An antibody Fv against a helical surface of Nostoc asl1434

The starting design was an antibody Fv that sat with its heavy-chain loops across the helices of its target, the UPF0437 protein asl1434 from Nostoc sp.

Target sequence: MQVEETSIEEIQTKIKRLNSKAGQMKMDLHDLAEGLPTDYTQLMDVAAATYEIYRQLDELKQELKKLENAK

Starting design: VH: EVQLVQSGAEVKKPGSSVKVSCKASGGTKYIVRFSWVRQAPGQGLEWMGGIDLISDTANYAQKFQGRVTITADESTSTAYMELSSLRSEDTAVYYCARDHLEIPEVNWYIDSWGQGTLVTVSS VL: NFMLTQPHSVSESPGKTVTISCTRSSGSFESNAAYWYQQRPGSAPTTVIYRNSERPSGVPDRFSGSIDSSSNSASLTISGLKTEDEADYYCQSYDSSLNRLVFGGGTKLTVL

A model of the two together, with the target as the first chain:
Amino acid sequence: MQVEETSIEEIQTKIKRLNSKAGQMKMDLHDLAEGLPTDYTQLMDVAAATYEIYRQLDELKQELKKLENAK
Amino acid sequence: EVQLVQSGAEVKKPGSSVKVSCKASGGTKYIVRFSWVRQAPGQGLEWMGGIDLISDTANYAQKFQGRVTITADESTSTAYMELSSLRSEDTAVYYCARDHLEIPEVNWYIDSWGQGTLVTVSS
Amino acid sequence: NFMLTQPHSVSESPGKTVTISCTRSSGSFESNAAYWYQQRPGSAPTTVIYRNSERPSGVPDRFSGSIDSSSNSASLTISGLKTEDEADYYCQSYDSSLNRLVFGGGTKLTVL
Repeated sequence: MQVEETSIEEIQTKIKRLNSKAGQMKMDLHDLAEGLPTDYTQLMDVAAATYEIYRQLDELKQELKKLENAK
Repeated sequence: EVQLVQSGAEVKKPGSSVKVSCKASGGTKYIVRFSWVRQAPGQGLEWMGGIDLISDTANYAQKFQGRVTITADESTSTAYMELSSLRSEDTAVYYCARDHLEIPEVNWYIDSWGQGTLVTVSS
Repeated sequence: NFMLTQPHSVSESPGKTVTISCTRSSGSFESNAAYWYQQRPGSAPTTVIYRNSERPSGVPDRFSGSIDSSSNSASLTISGLKTEDEADYYCQSYDSSLNRLVFGGGTKLTVL
């Protein structure tokens, strides 16, 4: 019980942090697109970072769902 | 285009610790992962561990678990590797590296290497 | 949880072709690709092949990579061998189950 509640809180905190990073990345994508062709050499790095944030968010949300269902 | 510059060579005594820094420049805003790789004299490359800047978590090779600590400071684009309880067999060149993500099959590889830091452990 | 095995050394004459193998103990290079690094004496490694067969900008087209599923291996081939190709070569793949980079033991190429 105590361990499960701590794990859920830890995952929720990670999700909140990654949602904030994702929001910042969305703004960076928008600014990059508005400024093209300036800085087009950053496109691949921006895409990779954005993809990885959402991939990790999906994993955390799946983990949270599993822990909440096991309660 | 990412350049990794490491701190200078160090001479250490057995039982001490060393902390190597690695500062990234050029396109550093979107670095998501660093690795640390060492190479003892005449030996091959040995992955020690890495840090994921998205999750802020480090992952270590089993051999170094408990002796290595890898951290990063996102505000300065600097990664750190600290190795404790040094022994003579820890004499090596220590490389920092930027990991690059390949998709859609998630694969990590090194696309940029630091110049290396020689750590000599001698009595 | 897998190993990459390379020959310890290979040698060949200038102008000839050499192939360096990298055999995978489990899993496949179709799932987790092979990457190749060149390390000249006294220098940091540099990437010469990524994603099994792709060359970074600035790597000569005489460097090529391939995989063979039947032997579960990757190969680095250097044609038109030059003395400047004398170096150590490492293969690498990603272990997704442990989130680790796995290196082969390295191959010393001597150009005679």

All structures and binding outcomes here were computed, and none was checked by experiment. Numbering is sequential along each chain rather than by an antibody scheme.

Heavy-chain Tyr30 and Val32 in CDR-H1, with Ile54 in CDR-H2, covered a largely nonpolar patch that included target Leu18, Met25, Val46, Ala49 and Ile53. CDR-H3 lay along target Tyr51, Glu52 and Arg55. Heavy-chain Lys29, Glu74 and Arg98 formed salt bridges with target Asp28, Lys21 and Asp45, respectively. The light chain made no steady contact.

Round one made heavy-chain K29N, replacing the CDR-H1 lysine paired with target Asp28. The predicted effect was slightly weaker binding. Asparagine, shorter and uncharged, found no steady partner, and new contacts from heavy-chain Glu1 and Thr28 apparently did not quite compensate. The start remained the working design.

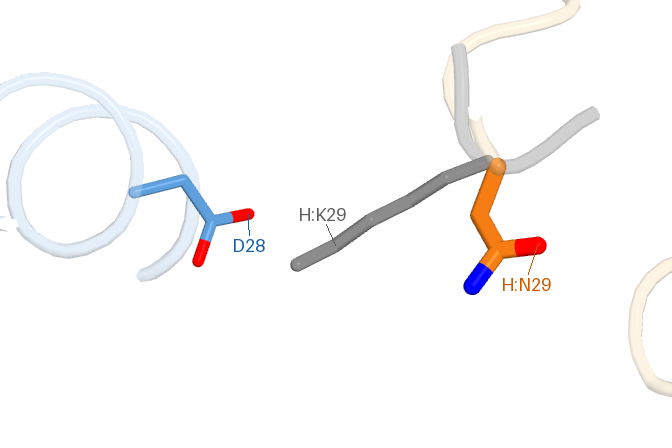
Heavy-chain K29N beside target Asp28, with the old side chain gray, the new one orange and the target blue. In every panel, a dashed line is a polar contact in that particular model; only those that persist from model to model count as bonds in the text.

Round two combined heavy-chain K29N+S55Q+W108K. Besides the lysine's bridge to target Asp28, Ser55 in CDR-H2 had grazed target Arg17 and Gln56, and Trp108 in CDR-H3 had rested on target Glu52. The modeling suggested much looser binding. No reliable pose emerged, so the loss could not be traced to a particular contact.

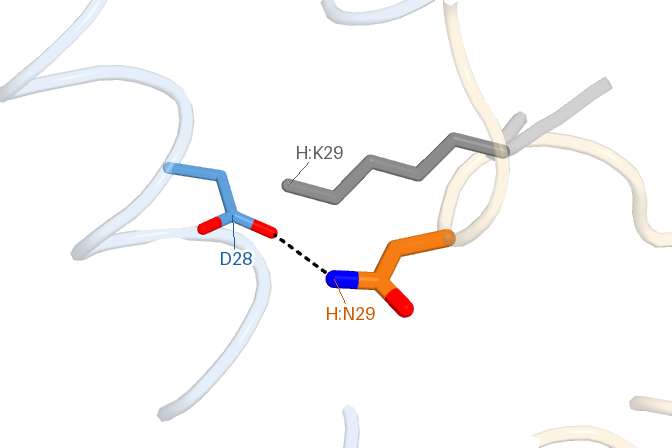
Heavy-chain K29N, one of this round's mutations, with target Asp28.

Round three took heavy-chain W108K alone, removing the ring that lay against target Glu52. It was predicted to be neutral for binding and was not kept. Despite its complementary charge, the lysine made no steady contact, while the CDR-H2 backbone gained hydrogen bonds to target Arg17. The tryptophan seemed dispensable here, and its loss alone did not explain round two.

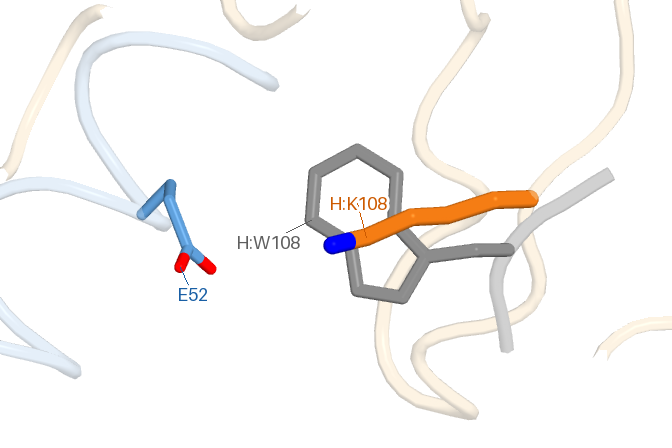
Heavy-chain W108K with target Glu52.

Round four made heavy-chain Y30I, where the tyrosine had spanned target Met25, Asp45 and Val46. Afterward the modeled binder held on slightly more loosely than the working design. Isoleucine reached only Met25, and the neighboring heavy-chain Lys29 lost its salt bridge. A short branched side chain probably could not cover the patch as the ring had.

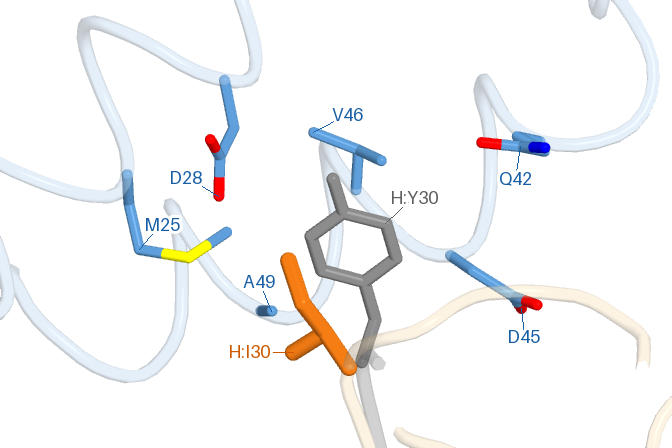
Heavy-chain Y30I among target Met25, Asp28, Gln42, Asp45, Val46 and Ala49.

Round five introduced heavy-chain L101S in CDR-H3, where leucine had leaned on target Glu52. Binding was predicted to be neither stronger nor weaker, and the working design stayed. Serine made no steady contact, but the backbone of heavy-chain Pro104 gained a hydrogen bond to target Tyr51. The heavy-chain Lys29 bridge disappeared again, suggesting that its loss could be offset.

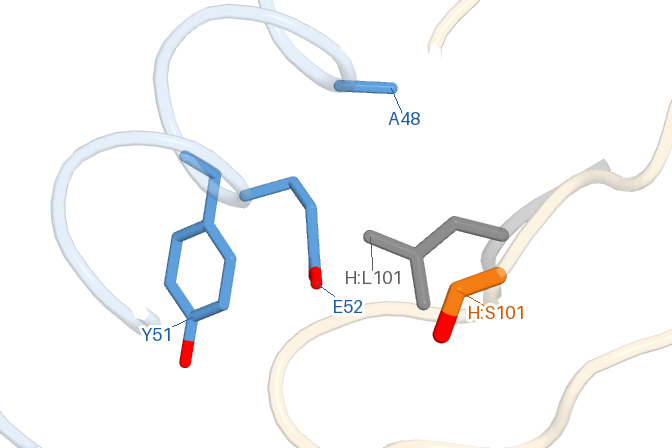
Heavy-chain L101S near target Ala48, Tyr51 and Glu52.

Round six paired heavy-chain V32I+D52N. Valine had touched target Ala49, while the CDR-H2 aspartate had hydrogen-bonded to target Gln56 and sat close to the like charge of target Glu52. The modeled complex suggested tighter binding, and this became the working design. Isoleucine extended across target Ala48, Ala49 and Glu52, and asparagine hydrogen-bonded to that glutamate, although heavy-chain Arg98 lost its salt bridge. Fuller packing and relief of repulsion were both plausible reasons, but neither mutation was tested alone.

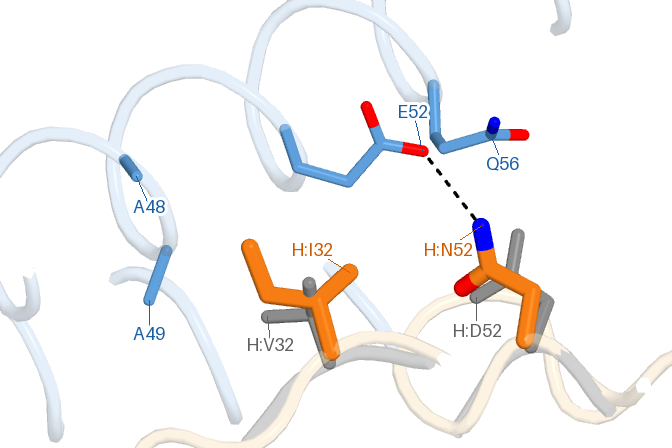
Heavy-chain V32I+D52N with target Ala48, Ala49, Glu52 and Gln56.

Round seven made heavy-chain G27L at a CDR-H1 glycine with no steady target contact. It was predicted to benefit binding and was carried forward. Leucine settled against target Gln42 and Asp45, heavy-chain Tyr30 gained packing on target Asp28, and the heavy-chain Arg98 bridge returned. Even polar side chains offer methylene groups to pack against, and the leucine probably helped by covering these.

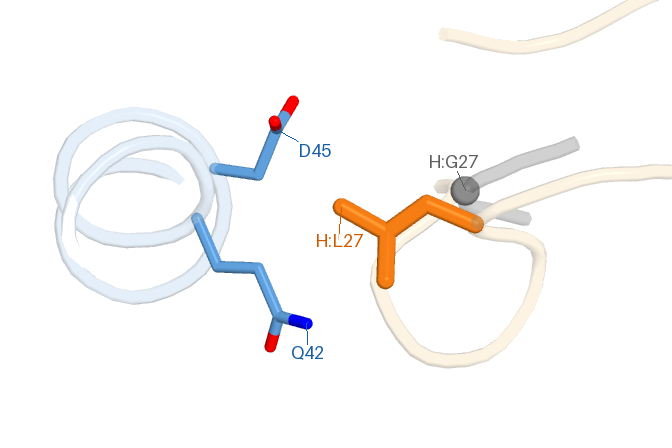
Heavy-chain G27L beside target Gln42 and Asp45.

Round eight tried heavy-chain I54W+W108N. The isoleucine had lain against target Glu52 and Ile53, its backbone hydrogen-bonded to target Arg17, and the tryptophan had touched the same glutamate. The binder was then expected to hold on far more loosely. It could not be placed with confidence. Since heavy-chain Trp108 had been replaceable earlier, crowding by the new indole at position 54 was a reasonable but unproven suspect.

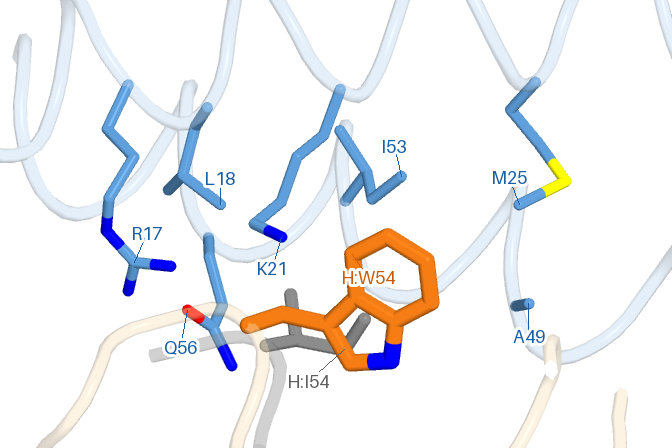
Heavy-chain I54W among target Arg17, Leu18, Lys21, Met25, Ala49, Ile53 and Gln56.

Round nine made heavy-chain I54F+S55Q, changing that same isoleucine on target Glu52 and Ile53, and a serine that by now rested on target Gln56. The computed effect was weaker binding, and the pair was dropped. Yet phenylalanine kept the old contacts and added target Lys21 and Ala49, while glutamine hydrogen-bonded to Gln56. The contacts did not explain the decline.

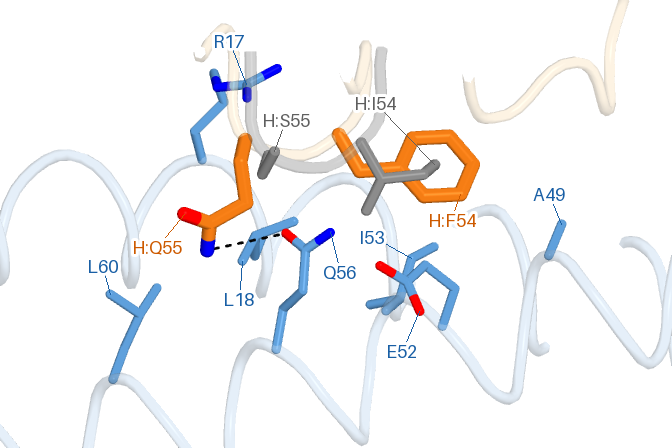
Heavy-chain I54F+S55Q with target Arg17, Leu18, Ala49, Glu52, Ile53 and Gln56.

Round ten combined heavy-chain Y30I+I103F+P104E. In the working design the tyrosine covered target Met25, Asp28, Asp45, Val46 and Ala49 and hydrogen-bonded to Asp28. In CDR-H3, Ile103 lay on target Tyr51, which Pro104 just brushed. The modeling suggested far looser binding, with no trustworthy pose. Losing the tyrosine had cost only a little before, so either it now mattered more or the other mutations added harm, perhaps by bringing glutamate toward an acidic surface.

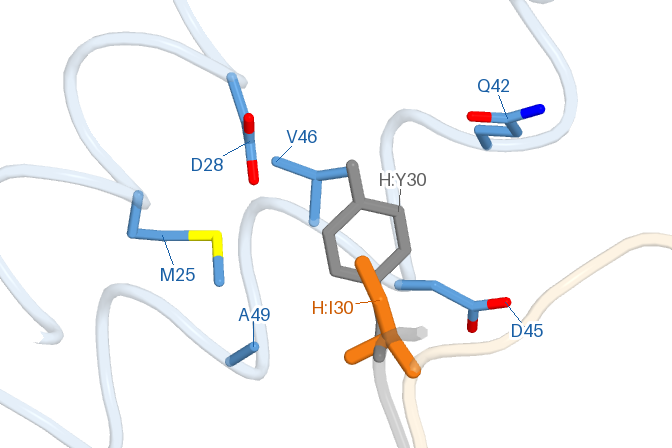
Heavy-chain Y30I, one of this round's mutations, with target Met25, Asp28, Asp45, Val46 and Ala49.

Round eleven made heavy-chain L27G+H100F, removing the leucine on target Gln42 and Asp45 and replacing a CDR-H3 histidine that only skimmed Asp45. The pair was predicted to be neutral for binding and was not adopted. Glycine lost the leucine's contacts and the heavy-chain Arg98 bridge went too, while phenylalanine packed against target Met44 and Asp45. A gain at one site may have canceled a loss at the other.

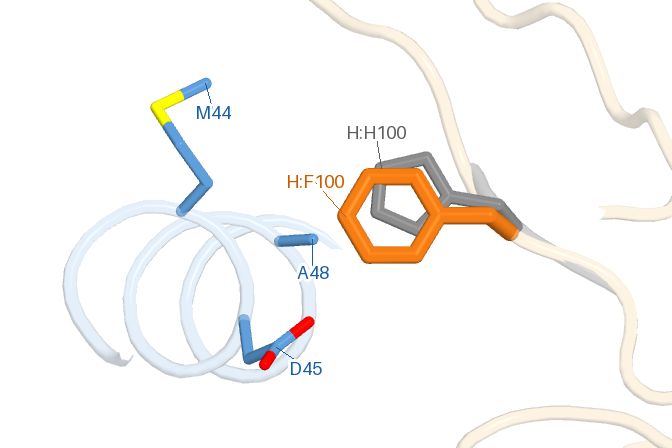
Heavy-chain H100F with target Met44, Asp45 and Ala48.

Round twelve made heavy-chain N52D+H100F+V106G. The asparagine had hydrogen-bonded to target Glu52, the histidine had skimmed target Asp45, and the CDR-H3 valine had touched target Arg55. The modeled binder then held on more tightly, and it became the working design. Phenylalanine covered target Met44, Asp45 and Ala48, and heavy-chain Ile103 gained target Ala47 and Ala48. Aspartate recovered its bond to target Gln56 along with its unfavorable charge pairing, and glycine made no steady contact. Broader nonpolar packing by CDR-H3 would fit both this round and the previous one, though no variant isolated it.

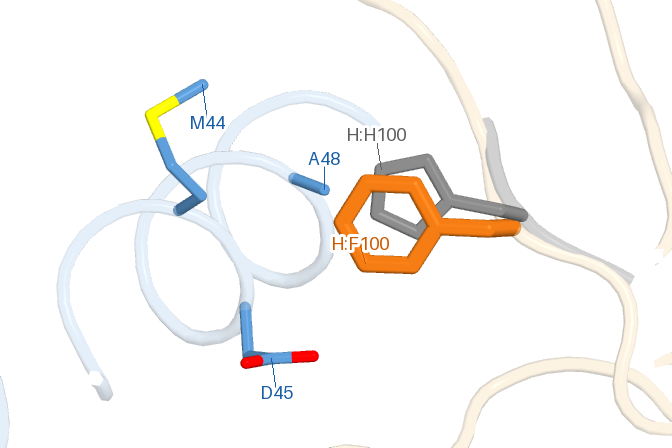
Heavy-chain H100F, one of this round's mutations, beside target Met44, Asp45 and Ala48.

Round thirteen tried heavy-chain L101I+W108H, at two residues resting on target Glu52. The pair was predicted to be detrimental to binding. Isoleucine kept that contact, histidine did not, and heavy-chain Phe100 slipped off target Met44. Each position had tolerated a different single mutation earlier, so these particular side chains may have disturbed the repacked loop.

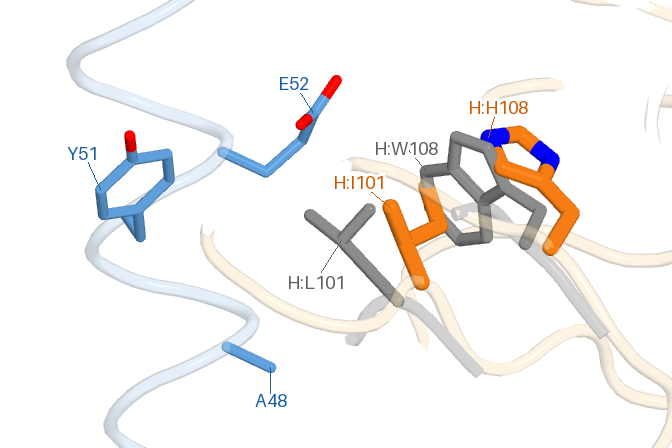
Heavy-chain L101I+W108H near target Ala48, Tyr51 and Glu52.

Round fourteen combined heavy-chain Y30H+F34Y+D52N. The tyrosine had held its broad patch and its hydrogen bond to target Asp28, Phe34 in CDR-H1 had no steady target contact, and the aspartate had bonded to target Gln56. The predicted effect was much weaker binding, and there was no dependable pose to inspect. Asparagine had been acceptable at heavy-chain position 52 before, which pointed tentatively to the smaller, more polar ring at 30 or an indirect effect from 34.

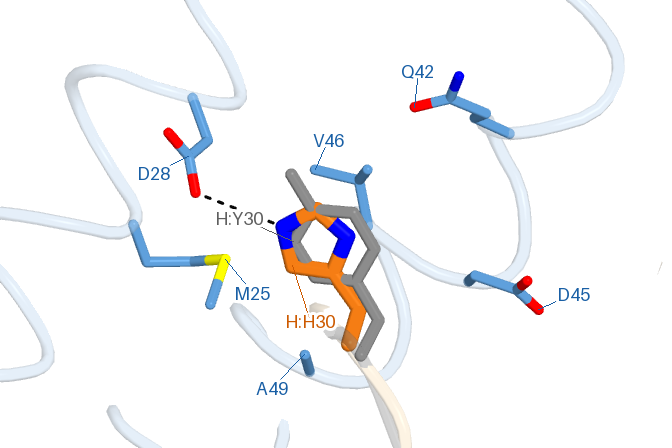
Heavy-chain Y30H among target Met25, Asp28, Gln42, Asp45, Val46 and Ala49.

The best design overall came from round twelve. It differed from the start by heavy-chain G27L+V32I+H100F+V106G and was predicted to bind far better, with a confidently modeled interface.

Final design: VH: EVQLVQSGAEVKKPGSSVKVSCKASGLTKYIIRFSWVRQAPGQGLEWMGGIDLISDTANYAQKFQGRVTITADESTSTAYMELSSLRSEDTAVYYCARDFLEIPEGNWYIDSWGQGTLVTVSS VL: NFMLTQPHSVSESPGKTVTISCTRSSGSFESNAAYWYQQRPGSAPTTVIYRNSERPSGVPDRFSGSIDSSSNSASLTISGLKTEDEADYYCQSYDSSLNRLVFGGGTKLTVL

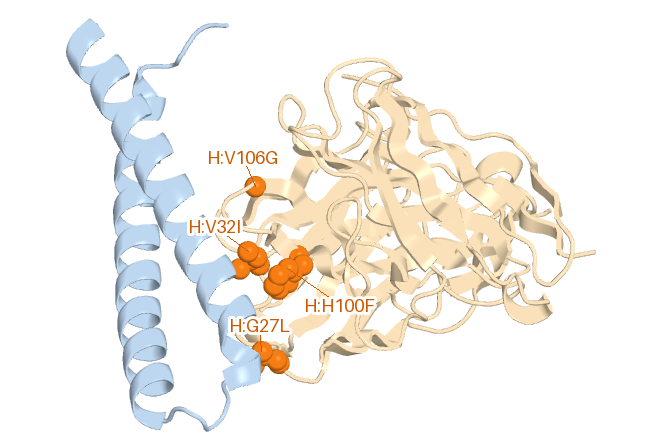
The whole final complex, with the target pale blue, the binder pale orange and the side chains that differ from the start as orange spheres.

The predictions favored a binder that spread nonpolar side chains along these helices. In heavy-chain CDR-H1 that meant leucine at 27 against target Gln42 and Asp45, tyrosine at 30 over target Met25 and Val46, and isoleucine at 32 over target Ala49. Elsewhere in the heavy chain it meant a compact aliphatic residue at 54 by target Leu18 and Ile53, phenylalanine at 100 on target Met44, and isoleucine at 103 on target Tyr51, although support for 32, 54, 100 and 103 came only from combined mutations. Positive charges at heavy-chain 29 and 98 complemented target Asp28 and Asp45. Heavy-chain 52 accepted aspartate or asparagine, and 106 could do without a side chain. The predictions argued against replacing heavy-chain Tyr30, and against the combinations that put an aromatic ring at 54, brought phenylalanine and glutamate to 103 and 104, or changed 101 and 108 together.